# Designing a minibinder for a Chitinophagaceae short-chain dehydrogenase

This site on a short-chain dehydrogenase from Chitinophagaceae poses a problem of mixed chemistry. Lysines and arginines lie among acidic and hydrophobic residues, spread over helices, strands and a loop. A binder has to cover the nonpolar surface while compensating any polar groups it takes away from water.

Target sequence: MTTEQIEKFLEKNAIHETPVKVSFKTRKPVVGIFITKGDYSDLKSKNFWRIVGESNLESYSKSKDMNLARIFSGSEMTKLSIL

Starting minibinder, 94 residues: HLQNLSDEELLRLLQQMAEQVFSVLRQLRQERQQEQQDQQRMQRLIRRMQRLVRRDRRIFRRLQRAYPNSRDVRIYLQVFENAVDYFEDEYINQ

This is the structural model for those sequences.
């Protein structure tokens, strides 16, 4: 997906840490929350996205530790959907 | 030589490295979905990916030394390590 497609989806749908199912060309789907703080603008400019996976959501909600997130390539994403 | 790259050349190198990794991951997924008809092809792709991971780890070590303040190197390294973790969990660590 393009940067613009992903950003448009997030602006409409993933407000306030809403989980998103992310499908890929290269791996099994990920369910998680897109992080829009910190280095978001820099990552987005290269079509990269920081996502906290489902297994780390509780820890992230308590600590807001950015290290609980991983960086994914938007070019390898095929679909975004709200859960 | 990696030490004398312009910003554009460095970004192009990083993009090429990422594309090679994702290309092999796509091939591995396609082969697994075809269910197992050619175990030899799966093993060749796994070995190819392992060689690519070793090569790119060496390149990233050199890039970090040559460009210690590059945000692009730092970001692409994190993308790379996420891909490598997935590859090892899915195809190696069973």
């Amino acid at each position: 997906m393009t940067t613009e497609q992903i950003e448009k989806f997030l602006e409409k749908n993933a407000i306030h840490e809403t989980p998103v199912k992310v499908s890929f060309k290269t791996r099994k789907p990920v369910v998680g929350i897109f992080i829009t703080k910190g280095d978001y603008s820099d990552l987005k400019s290269k079509n990269f996205w920081r996502i906290v996976g489902e297994s780390n959501l509780e820890s992230y909600s308590k600590s807001k530790d950015m290290n609980l997130a991983r960086i994914f390539s938007g070019s390898e994403m095929t679909k975004l959907s709200i859960l | 030589h990696l030490q004398n790259l312009s910003d554009e050349e460095l970004l192009r190198l990083l993009q090429q490295m990422a594309e090679q990794v994702f290309s092999v991951l796509r091939q591995l997924r396609q082969e697994r979905q075809q269910e197992q008809q050619d175990q030899q092809r799966m093993q060749r792709l796994i070995r190819r990916m392992q060689r690519l991971v070793r090569r790119d780890r060496r390149i990233f070590r050199r890039l970090q030394r040559a460009y210690p303040n590059s945000r692009d190197v730092r970001i692409y390294l994190q993308v790379f390590e996420n891909a490598v973790d997935y590859f090892e969990d899915e195809y190696i660590n069973q």

All structures and binding effects described here are predicted by computation, and none is measured at the bench. Each variant is built on and compared with the template, meaning the best design so far. Swaps always refer to binder residues.

At the start, binder helix 1 lies against target residues F24 to R27, S73 and E76. Helix 3 runs from target D42 and K46 across F48 and I71 to R70 and K28.

## F22->L + R26->P + V79->P

This variant is disfavored by the calculation. In the template, binder F22 rests on target T26, S73 and E76, binder R26 pairs with target E76, and binder V79 covers target F48 and I71. The variant has no reliable placement. Prolines in both contact helices probably disturb the backbone, though no swap is tested separately.

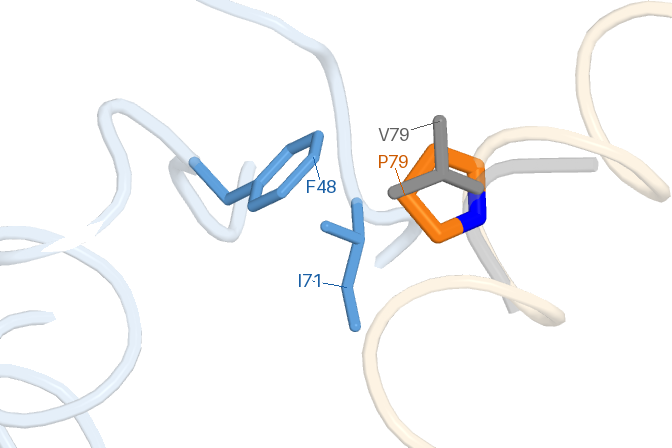
V79->P beside target F48 and I71, with the old side chain gray, the new one orange and target residues blue. Throughout, dashed lines are the polar contacts of just the one model drawn; the description keeps to bonds found in a majority of the models.

## R29->I + R71->H + I75->F

The combination underperforms in silico. It replaces binder R29, which hydrogen-bonds to the backbone of target F24 and R27, binder R71, which pairs with target D42, and binder I75, which nestles against target L43 and F48. Phenylalanine may fit that spot poorly, but the modelled complex is too uncertain to show new contacts.

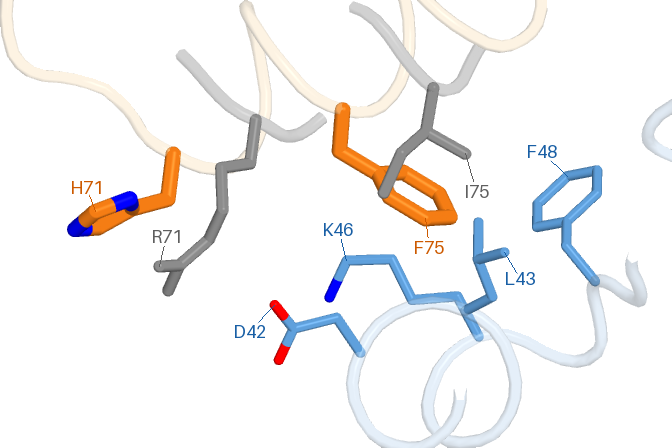
I75->F and R71->H with target D42, L43, K46 and F48.

## R71->N

The prediction comes out about level, so the template stays. The arginine's salt bridge to target D42 gives way to a glancing contact from asparagine, suggesting that this charge pair contributes little.

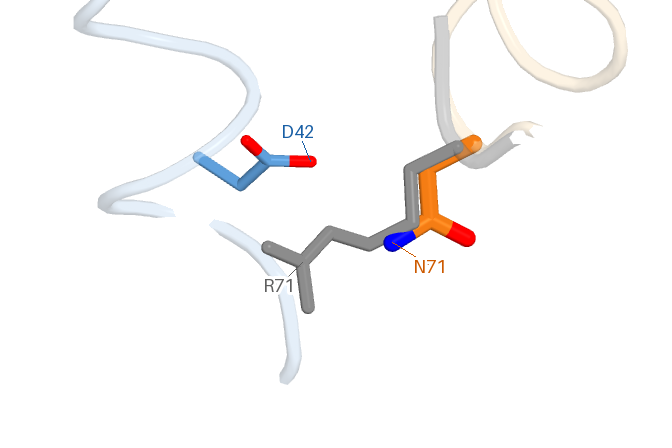
R71->N beside target D42.

## E90->Q

The calculation has no real preference here, and the swap is not kept. Glutamine still lies against target K28 and replaces the salt bridge with a hydrogen bond, apparently an adequate substitute.

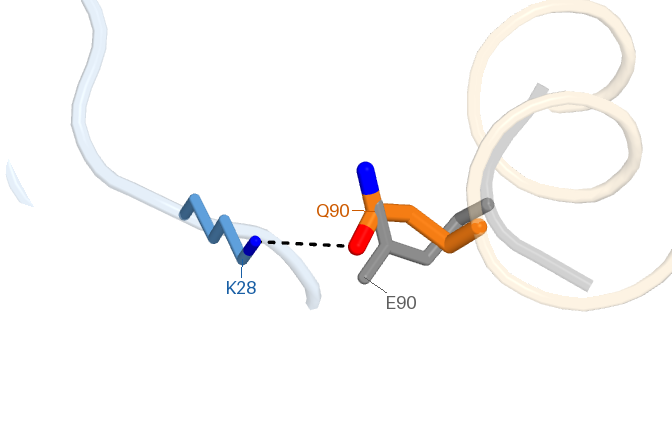
E90->Q beside target K28.

## F22->E

Glutamate comes out behind in the prediction. The binder loses the ring that lies on target T26, S73 and E76, and its position becomes uncertain. Lost nonpolar surface and a negative charge near target E76 are both plausible causes.

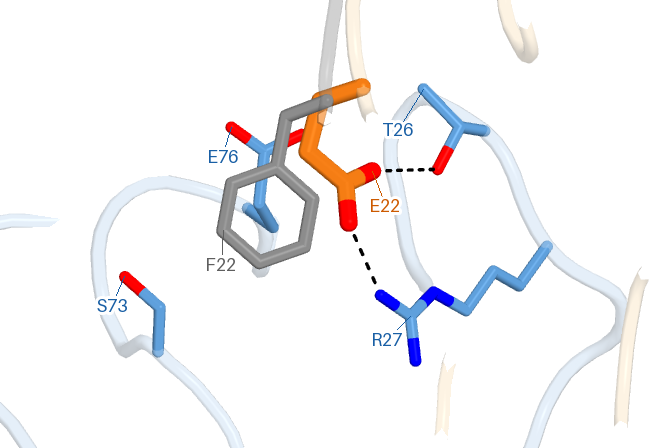
F22->E with target T26, R27, S73 and E76.

## R29->I

On its own, this swap performs much like the template in silico and is not retained. Hydrogen bonds to the backbone of target F24 and R27 are exchanged for packing against target T26, which may offset their loss. This swap alone therefore seems unlikely to explain the earlier setback with R71->H + I75->F.

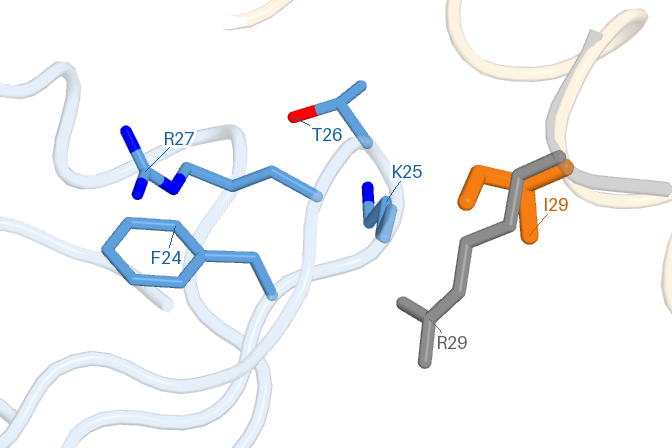
R29->I with target F24, K25, T26 and R27.

## Y76->F

The calculation rates the variant about even, leaving the template unchanged. Either ring sits against target F48, so the tyrosine hydroxyl appears dispensable.

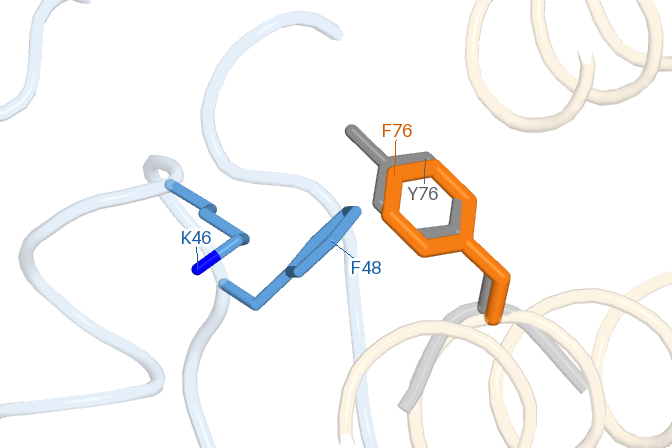
Y76->F with target K46 and F48.

## R26->L + R55->K + Q64->R

This variant outperforms the template by a wide margin in silico and takes its place, carrying all three swaps forward. Binder R26 touches target K25 and T26 and forms a salt bridge with target E76, whereas leucine keeps only the T26 contact. Meanwhile, binder R29 gains packing and a backbone hydrogen bond with target K25, and binder N82 gains a hydrogen bond to target R27.

Removing a positive charge beside this basic target loop may let the binder settle more snugly. Binder positions 55 and 64, on helix 2, make no lasting target contact before or after, but the gain cannot be assigned to any single swap.

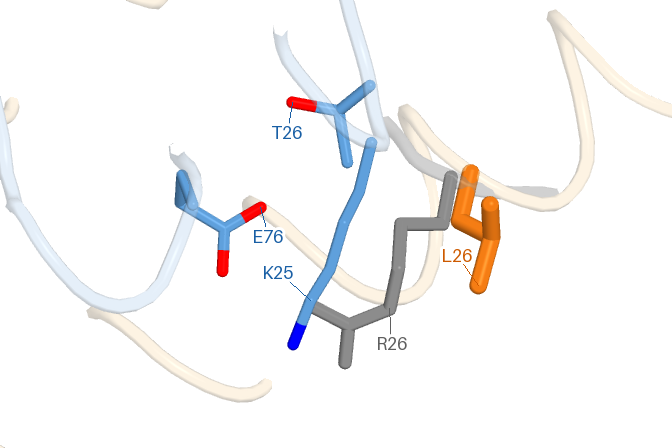
R26->L with target K25, T26 and E76.

## L26->Q + L28->I + Y76->F

The calculation strongly disfavors this set, and no dependable binding geometry emerges. In the template, binder L26 meets target T26, binder Y76 meets target F48, and binder L28 has no steady target partner. Since Y76->F is neutral in the starting design, suspicion falls on polar glutamine at 26 or on beta-branched isoleucine weakening helix 1.

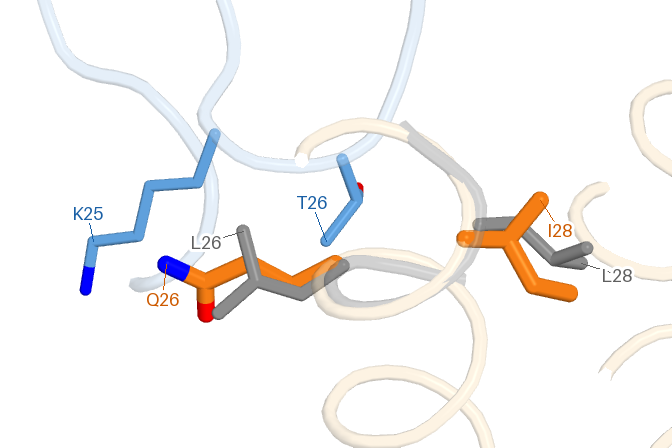
L26->Q and L28->I with target K25 and T26.

## F22->P

Proline comes out far behind in the prediction. The ring that contacts target T26 and E76 is gone, and the binder cannot be placed with confidence. Proline also lacks the backbone NH that a helix uses for hydrogen bonding, so it probably harms both shape and packing.

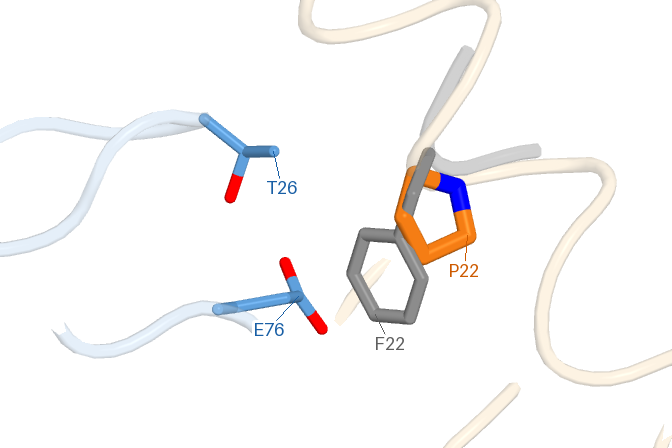
F22->P with target T26 and E76.

## R29->D + Y86->A + E90->Q

Together these swaps underperform badly in silico. Binder D29 still touches target T26 but lacks arginine's hydrogen bonds to the backbone of target F24, K25 and R27. Binder A86 stays against target R27 without tyrosine's bond to the target K28 backbone. Binder Q90 loses the K28 salt bridge and only grazes target T26 and R27.

Elsewhere, binder Y76 gains contact with target K46 and binder N82 bonds to target R70, while binder D72 comes close to the like-charged target D42. A looser hold on the loop is a likely cause, and swaps tolerated singly may cost more together.

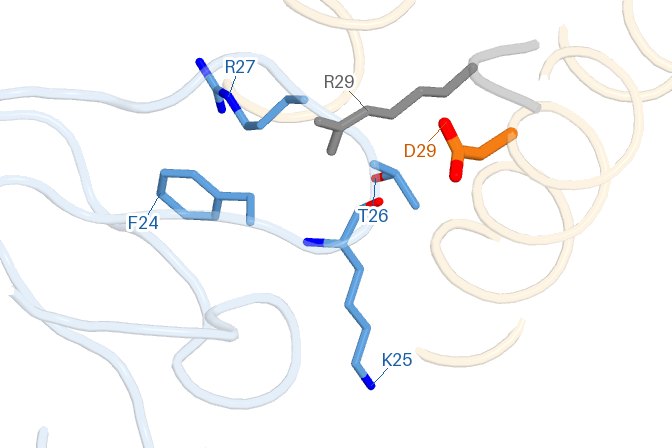
R29->D with target F24, K25, T26 and R27.

## Y86->Q

This single swap is heavily disfavored by the calculation. Tyrosine lies along target R27 and hydrogen-bonds to the backbone of target K28, while the glutamine variant finds no convincing pose. Glutamine can also form hydrogen bonds, so the ring's reach and flat surface are probably what it fails to replace.

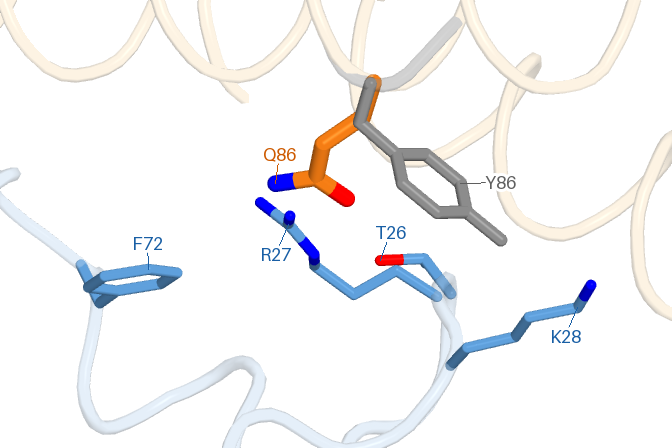
Y86->Q, with the variant laid onto the earlier design's pose, near target T26, R27, K28 and F72.

## F22->N + L25->N + N82->Q

The prediction puts this variant far behind, with an arrangement too uncertain to read. Binder F22 and L25 both supply nonpolar contact to target T26, which asparagine would replace poorly. Binder N82 fits against target R70 and F72 while bonding to target R27 and the I71 backbone, a geometry that longer glutamine could upset. The individual costs are unresolved.

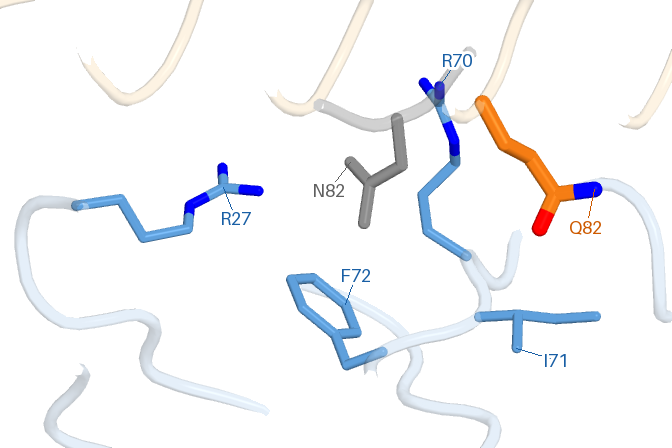
N82->Q, with the variant superposed on the earlier design's pose, near target R27, R70, I71 and F72.

## Q78->E

Glutamate is favored by the calculation, and this variant becomes the template. It keeps glutamine's packing against target I71 and adds a salt bridge to target R50. The side chains are nearly the same shape, so the benefit most likely comes from the complementary charge.

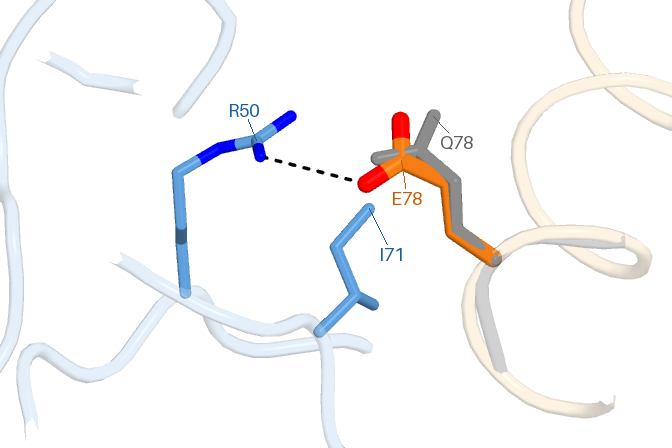
Q78->E with target R50 and I71.

## Q15->F

In silico this is roughly a tie, and the swap is left out. Neither side chain makes sustained contact with the target, consistent with a position outside the interface.

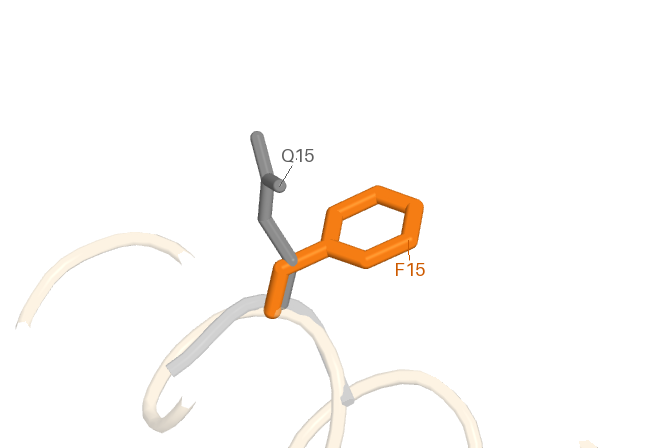
Q15->F, with no target residue close enough to be drawn.

## L5->M + Q15->F + Q34->R

The trio underperforms severely in silico. None of these positions steadily engages the target before or after, yet binder L26 loses its contact with target T26. Q15->F alone is neutral, so an indirect effect involving the binder's loop positions 5 and 34 is possible. The contacts do not explain so large a drop.

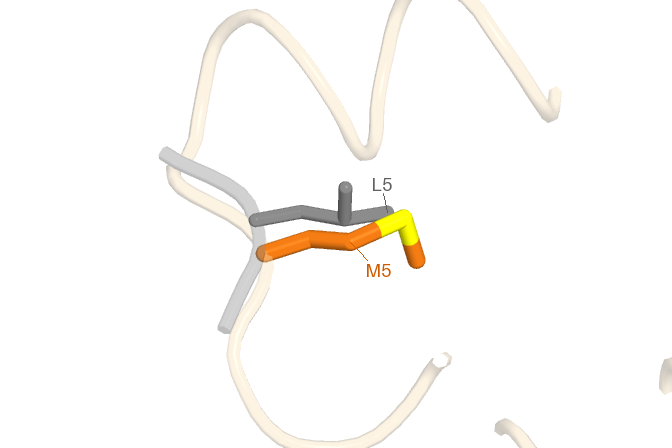
L5->M, with no target residue near enough to show.

## F22->H + L26->T + Y76->V

These swaps come out far behind in the prediction. Binder position 22 loses contact with target E76, position 26 leaves target T26, and valine only brushes target F48, where tyrosine packs. Binder L25 also leaves target T26, and binder R29 loses its bonds to the backbone of target F24 and K25. Smaller or more polar side chains seem to loosen helix 1 in particular, though their effects cannot be separated.

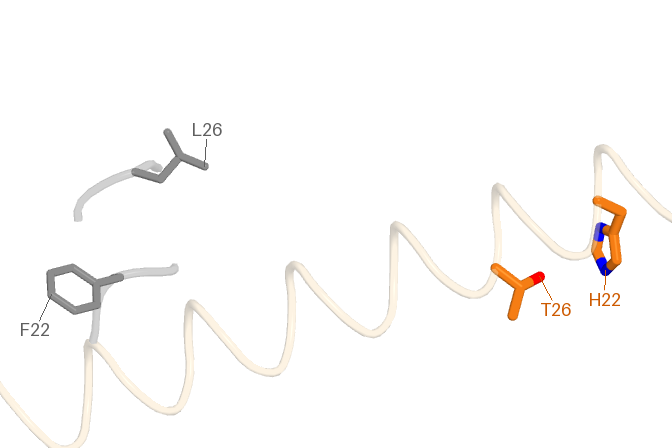
F22->H and L26->T, with the old binder laid onto the new pose and no target residue close enough to be drawn.

## R26->L + R55->K + Q64->R + Q78->E

The best design overall carries these four swaps. It comes out far ahead of the start in the prediction, and its interface is modelled with confidence.

Final sequence: HLQNLSDEELLRLLQQMAEQVFSVLLQLRQERQQEQQDQQRMQRLIRRMQRLVRKDRRIFRRLRRAYPNSRDVRIYLEVFENAVDYFEDEYINQ

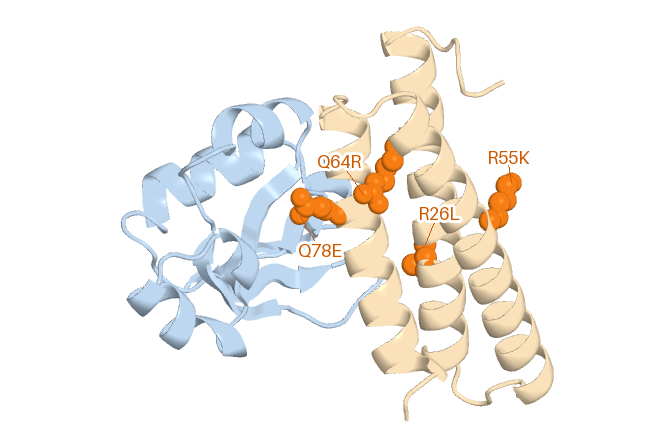
The whole final complex, with the target pale blue, the binder pale orange and side chains that differ from the start as orange spheres.

## What this target wants from a binder

On binder helix 1, the predictions favor nonpolar side chains: F22 against target E76, and L25 and L26 against target T26. Binder R29 hydrogen-bonds to the neighboring target backbone, although isoleucine is tolerated in the starting design.

On helix 3, the favored design covers target L43, F48 and I71 with hydrophobic I75 and V79 and an aromatic ring at 76. Binder N82 and Y86 combine packing with hydrogen bonds to the target backbone, with the clearest evidence for Y86. Binder acids D72, E78, D85 and E90 face target K46, R50, R70 and K28, respectively. The charge at 78 improves predicted binding, while those at 71 and 90 appear individually dispensable.

The predictions argue against proline in the contact helices, polar replacements for the hydrophobic residues of helix 1, and removal of the ring at binder position 22 or 86.